Side-chain swaps in an antibody Fv directed at a human NTR domain

The site on the NTR domain of human WAP, Kazal, immunoglobulin, Kunitz and NTR domain-containing protein 2 posed a mixed chemical problem. A loop bearing methionine, phenylalanine and leucine ran into a stretch with exposed glutamates, so a binder had to cover nonpolar surface beside charges that are costly to remove from water.

Target sequence: CRACKPRQKLVTSFCRSDFVILGRVSELTEEPDSGRALVTVDEVLKDEKMGLKFLGQEPLEVTLLHVDWACPCPNVTVSEMPLIIMGEVDGGMAMLRPDSFVGASSARRVRKLREVMHKKTC

Starting Fv: VH: EVQLVESGAEVKKPGSSVKVSCKASGGSFSESLISWVRQAPGQGLEWMGRILPLAGNLRYAQKFQGRVTITADESTSTAYMELSSLRSEDTAVYYCARRDGDYSGTYFQYWGQGTTVTVSS VL: QSALTQPASVSGSLGQSVTISCTGTSSFKLKKTYVSWYQQHPGKAPNLMIYDSNRQSGVSNRFSGSKSGNTASLTISGLQAEDEADYYCSSYKAFVGYVFGGGTKLTVL

All structures and effects on binding were computed predictions, not measurements. Numbering is sequential along each chain rather than by an antibody scheme. HC and LC mark the binder's heavy and light chains, and residues without either label belong to the target. Each variant was made from the template, the best design up to that point.

1. Y to T at HC position 103 was paired with A to H at LC position 94. The tyrosine had grazed G56 and Q57, and the alanine had rested on L38. The pair was predicted to be roughly binding-neutral and was not kept. LC H94 reached L38 and P59 and hydrogen-bonded to E61, while HC T103 made no lasting contact and the LC K32 salt bridge to E80 disappeared. Gains and losses may have cancelled.

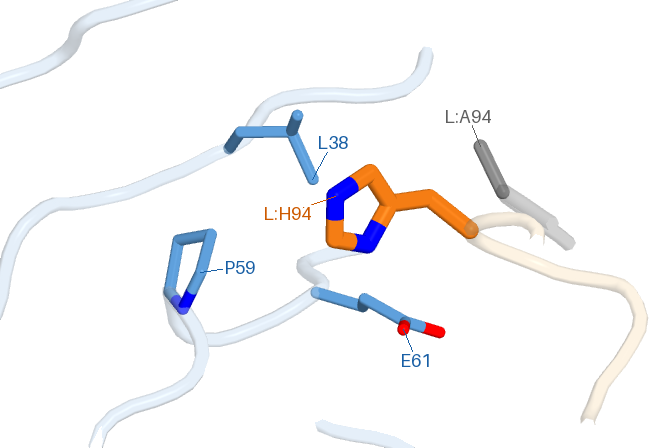
A to H at LC position 94, with the old binder overlaid on the new pose, the old side chain gray, the new one orange, and target L38, P59 and E61 blue. Only one of the repeated predictions is pictured each time, with dashes for its possible hydrogen bonds; a bond that most other predictions lack is treated as absent in the text.

2. T to Y at HC position 106 replaced a CDR-H3 residue that had brushed Q57 and E58. The variant was modelled as a weaker binder than the template. The tyrosine lay against Q57, E58 and P59 and hydrogen-bonded to the Q57 backbone, but LC Y98 lost its packing against E58. In this pose, the ring may have competed with its neighbour.

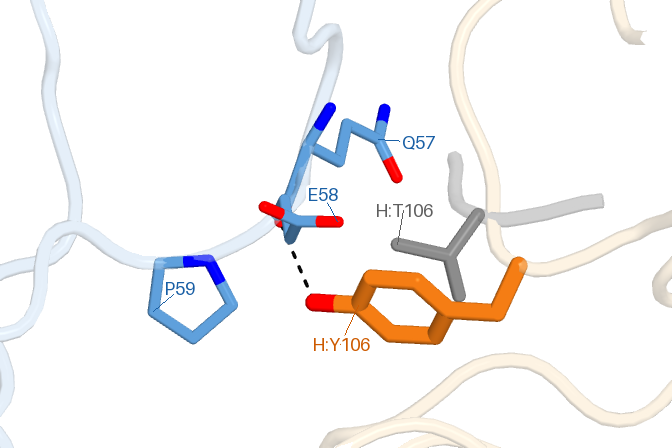
T to Y at HC position 106, beside target Q57, E58 and P59.

3. Y to S at LC position 92 removed a CDR-L3 ring that had covered E58 and P59 and hydrogen-bonded to E61. Predicted binding got far worse. Serine held no stable contact, and HC R59 traded its salt bridge with E61 for one with E58. The small side chain presumably could neither fill the space nor reach E61.

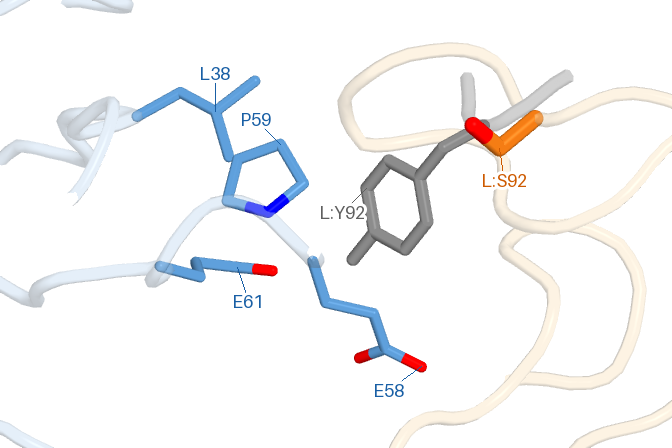
Y to S at LC position 92, beside target L38, E58, P59 and E61.

4. D to Q at HC position 102 accompanied T to Y at HC position 106. The aspartate had skimmed K53 and G56, and the threonine Q57 and E58. In the model, these swaps probably weakened binding. The glutamine found no steady partner, the tyrosine again bonded to the Q57 backbone, and LC F95 lost its packing against E61. The added ring may again have disturbed CDR-L3.

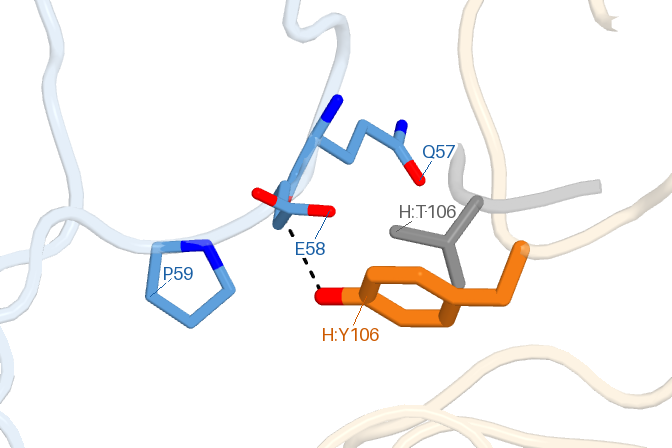
T to Y at HC position 106, with target Q57, E58 and P59.

5. E to N at HC position 31 was combined with S to T at HC position 104. The glutamate had leaned on F54, and the serine had just reached Q57. Predicted recognition of the target was poorer. HC N31 still met F54, HC T104 remained peripheral, and nearby CDR-H3 residues gained hydrogen bonds, so the contacts did not explain the decline.

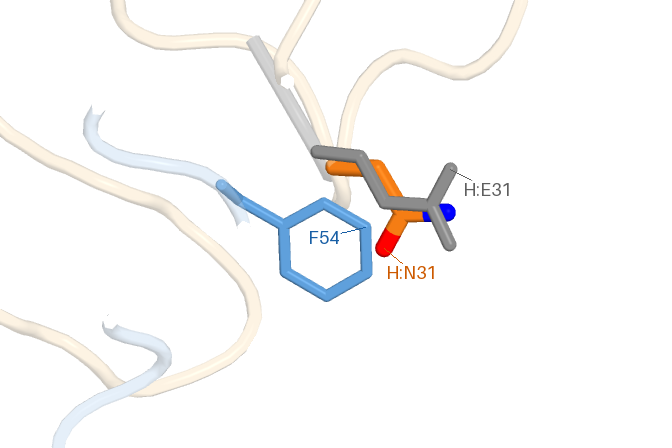
E to N at HC position 31, beside target F54.

6. R to I at HC position 50 and L to H at HC position 52 altered CDR-H2. The arginine had formed a salt bridge with E58, and the leucine had nestled against G51, F54 and L55. The pair was a large computed loss for binding. No reliable pose emerged. Removing a charge partner and placing a polar ring against nonpolar residues were both plausible causes.

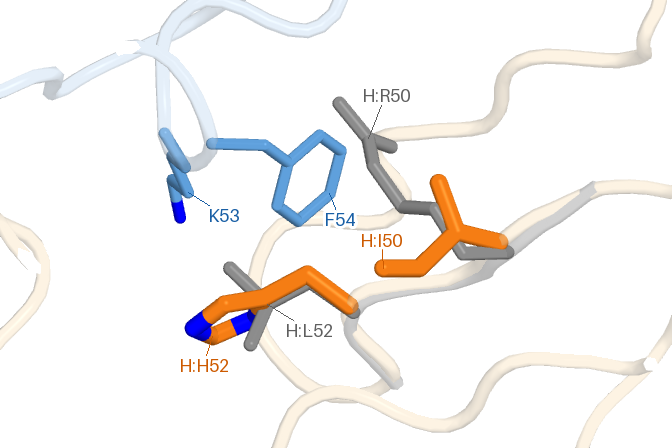
R to I at HC position 50 and L to H at HC position 52 near target K53 and F54, with the old binder overlaid on the new pose.

7. A to F at HC position 55 came with G to E at HC position 101. The alanine had contacted M50, and the glycine had grazed F54. The variant was essentially no different from the template in predicted binding. HC F55 spread over E48 through G51 and F54, HC E101 had no stable partner, and HC L52 let go of L55. The loop edge apparently had room for a ring, without evident benefit.

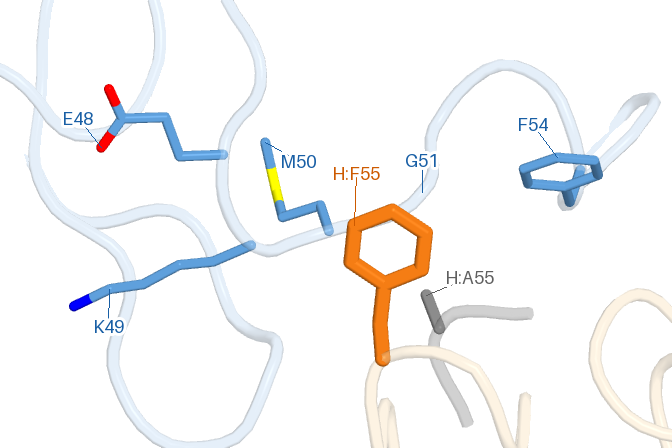
A to F at HC position 55, beside target E48, K49, M50, G51 and F54.

8. G to H at HC position 105 was joined by Y to K at LC position 98. The glycine had brushed Q57, while the tyrosine had both packed against and hydrogen-bonded to E58. Modelled binding got much worse. The binder could not be placed with confidence. Lysine may have been a poor substitute for the ring despite its complementary charge, or histidine may have strained CDR-H3.

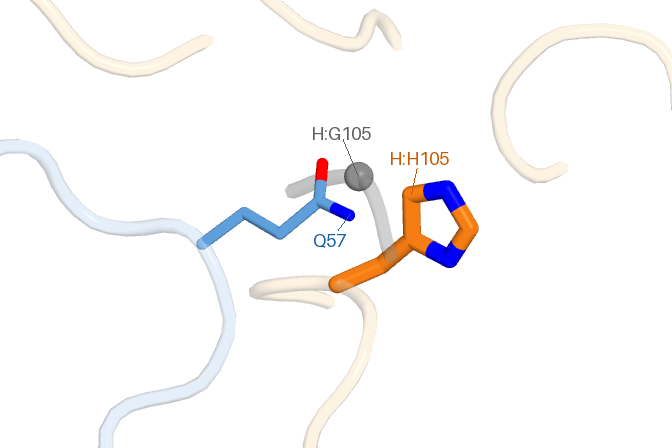
G to H at HC position 105, beside target Q57.

9. R to K at HC position 99 and T to S at HC position 106 trimmed CDR-H3 side chains. The arginine had touched L55 and hydrogen-bonded to the F54 and L55 backbone, and the threonine had skimmed Q57 and E58. The swaps improved predicted binding, and this variant became the template. HC K99 kept the F54 bond and met G56, while HC S106 made no lasting contact. HC S104 and HC Y107 gained hydrogen bonds to Q57, suggesting that one or both smaller residues let the loop settle.

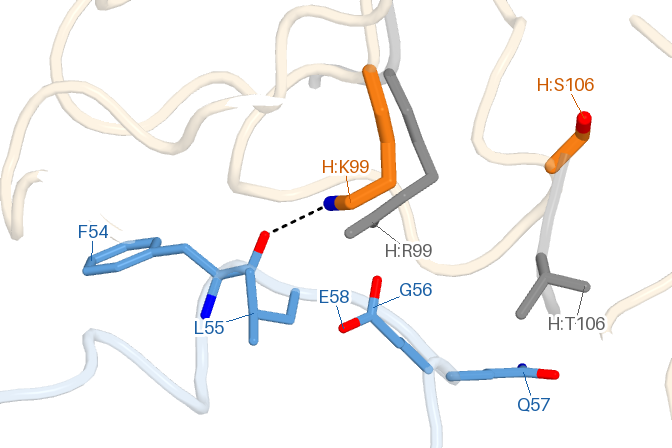
R to K at HC position 99 and T to S at HC position 106, beside target F54 through E58.

10. L to I at HC position 54 was tested with the reversal K to R at HC position 99. The leucine had rested on F54, and the lysine had engaged G56 and the F54 backbone. Predicted recognition was intact, at about the same level, and the template was retained. Isoleucine kept the F54 contact, and arginine regained the L55 backbone bond. The recent bonds to Q57 vanished, perhaps offset by a backbone bond between HC D102 and G56.

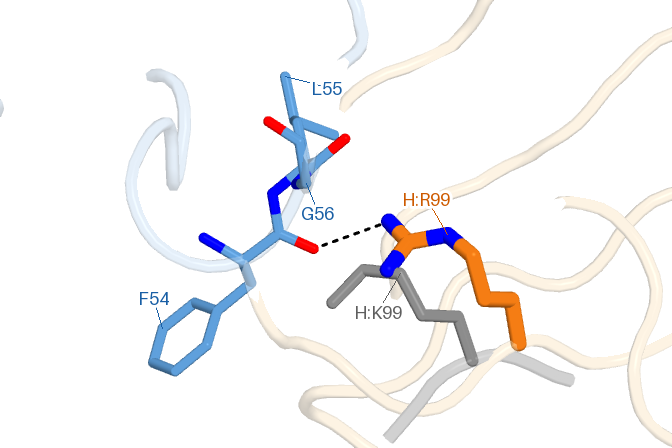
K to R at HC position 99, beside target F54, L55 and G56.

11. E to Q at HC position 31 removed the charge from a CDR-H1 residue lying against F54. The swap was computed to be about binding-neutral and was not kept. Glutamine preserved the contact, so the charge seemed dispensable. Side-chain length may have mattered more, although the shorter asparagine had not been tested alone.

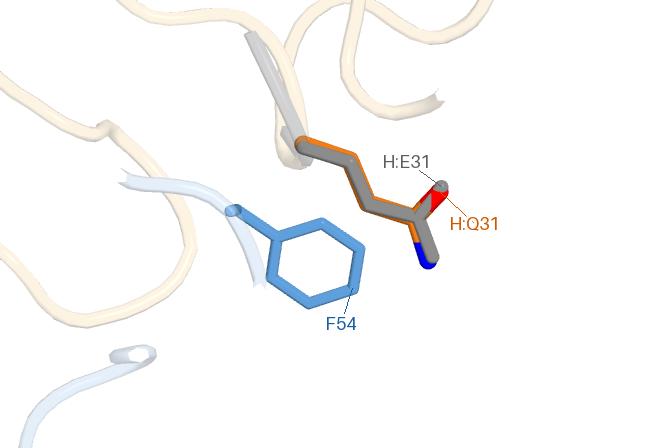
E to Q at HC position 31, beside target F54.

12. L to Q at HC position 52 was paired with N to M at HC position 57. The leucine had covered G51, F54 and L55, and the asparagine had hydrogen-bonded to the M50 backbone. The variant was predicted to be a far weaker binder than the template. Glutamine kept the same neighbours, but methionine lay against V89 and G92, the pose shifted, and the HC R59 salt bridge to E61 broke. Burying an amide, losing the backbone bond, or both may have unseated CDR-H2.

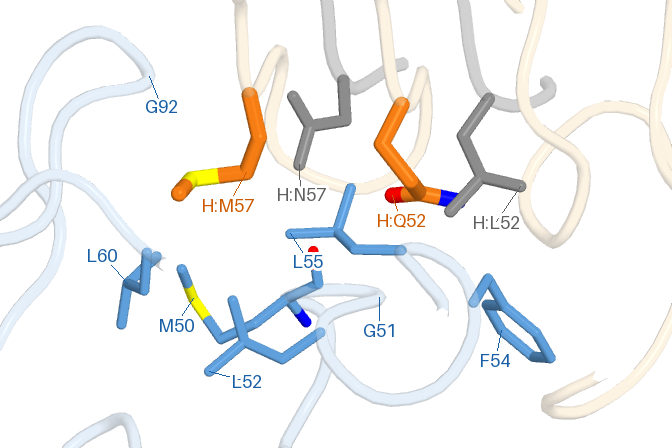
L to Q at HC position 52 and N to M at HC position 57, near target M50, G51, F54, L55 and G92.

13. R to W at HC position 50 came with Y to L at HC position 107. The arginine had paired with E58, and the tyrosine had lain along G56 through E58, bonding to the target backbone. Computed binding got far worse. No dependable pose was found. Both swaps removed polar partners of this stretch, and tryptophan may also have been too bulky.

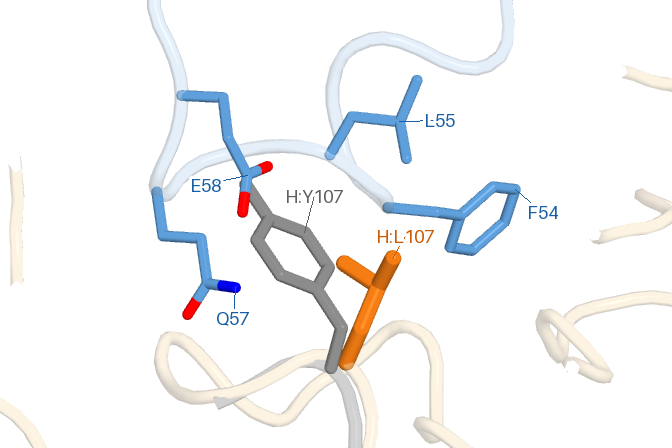
Y to L at HC position 107 near target F54, L55, Q57 and E58, with the old binder overlaid on the new pose.

14. L to I at HC position 54 was combined with A to H at LC position 94. In this template, the leucine had contacted F54 and the alanine E27. The swaps slightly improved predicted binding and were carried forward. Isoleucine stayed on F54, while histidine met L38 and hydrogen-bonded to E61. The pose shifted, adding CDR-L3 packing against E61 and V62, which apparently just outweighed losing the HC R50 salt bridge and the HC K99 contacts.

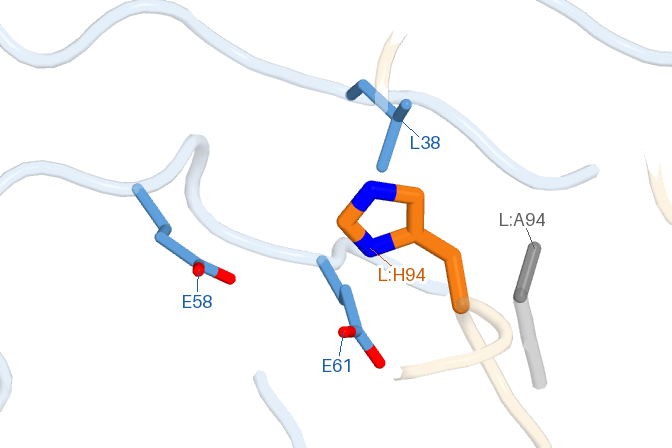
A to H at LC position 94 near target L38, E58 and E61, with the old binder overlaid on the new pose.

15. G to I at HC position 101 accompanied H to A at LC position 94. The glycine had grazed F54, and the histidine had touched L38 and bonded to E61. Modelled recognition was poorer. Isoleucine settled against F54, and alanine still reached L38 and E61 but without the hydrogen bond. That loss was a likely cause, although replacing a flexible glycine could have contributed.

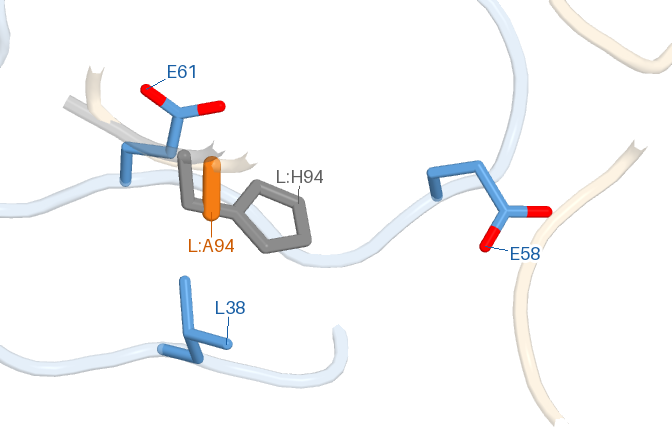
H to A at LC position 94, beside target L38, E58 and E61.

16. S to Y at HC position 106 replaced a residue with no persistent target contact. The swap was a predicted gain for binding and entered the template. The ring only skimmed E58 and P59, so direct contacts offered little explanation. Tyrosine had been unfavourable here in the starting design, and the shifted pose may have accommodated it better.

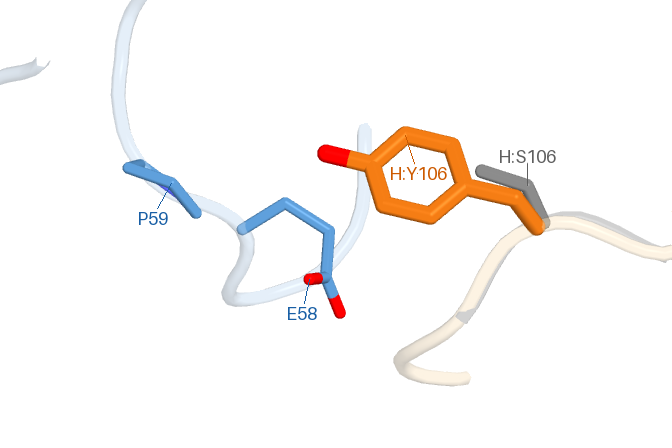
S to Y at HC position 106, beside target E58 and P59.

17. H to A at LC position 94, made alone, removed a ring that had contacted L38, P59 and E61 and hydrogen-bonded to E61. The variant was a weaker predicted binder than the template. Alanine retained only L38, which supported the inference that histidine helped through its reach and its bond to E61.

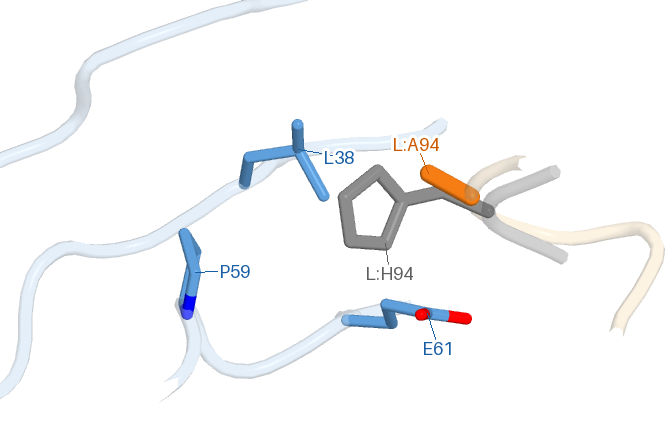
H to A at LC position 94, beside target L38, P59 and E61.

The best design was variant 16, which had a confidently modelled interface and was predicted to bind far better than the start. Its net swaps were L to I at HC position 54, R to K at HC position 99, T to Y at HC position 106 and A to H at LC position 94.

Final Fv: VH: EVQLVESGAEVKKPGSSVKVSCKASGGSFSESLISWVRQAPGQGLEWMGRILPIAGNLRYAQKFQGRVTITADESTSTAYMELSSLRSEDTAVYYCARKDGDYSGYYFQYWGQGTTVTVSS VL: QSALTQPASVSGSLGQSVTISCTGTSSFKLKKTYVSWYQQHPGKAPNLMIYDSNRQSGVSNRFSGSKSGNTASLTISGLQAEDEADYYCSSYKHFVGYVFGGGTKLTVL

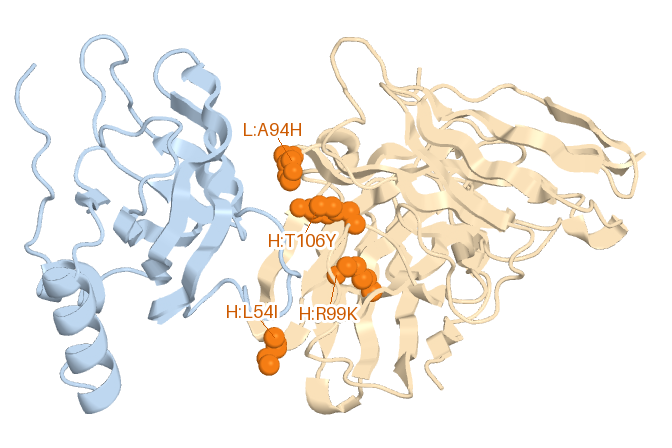
The final complex, with the target pale blue, the binder pale orange, and side chains that differ from the start as orange spheres.

Overall, the predictions favoured nonpolar cover for the M50 to L55 loop and polar partners around E61. On the loop, HC L33, HC L52, HC I54 and HC A55 supplied aliphatic packing, HC N57 bonded to the backbone, and HC position 31 accepted glutamate or glutamine. At E61, HC R59 supplied a positive charge, and LC Y92 and LC H94 offered hydrogen-bonding rings. LC F95 added a backbone bond and covered the strand surface around R36, L38, V62 and M93. Tyrosine at HC position 106 was favoured only in the later template.

The predictions disfavoured shrinking LC Y92 or LC H94. They also went strongly against variants with a polar residue at HC position 52 or a replacement for HC R50, HC N57, HC Y107 or LC Y98, although those swaps came in pairs and their separate costs remained unresolved. Extra contacts alone were a poor guide to predicted binding.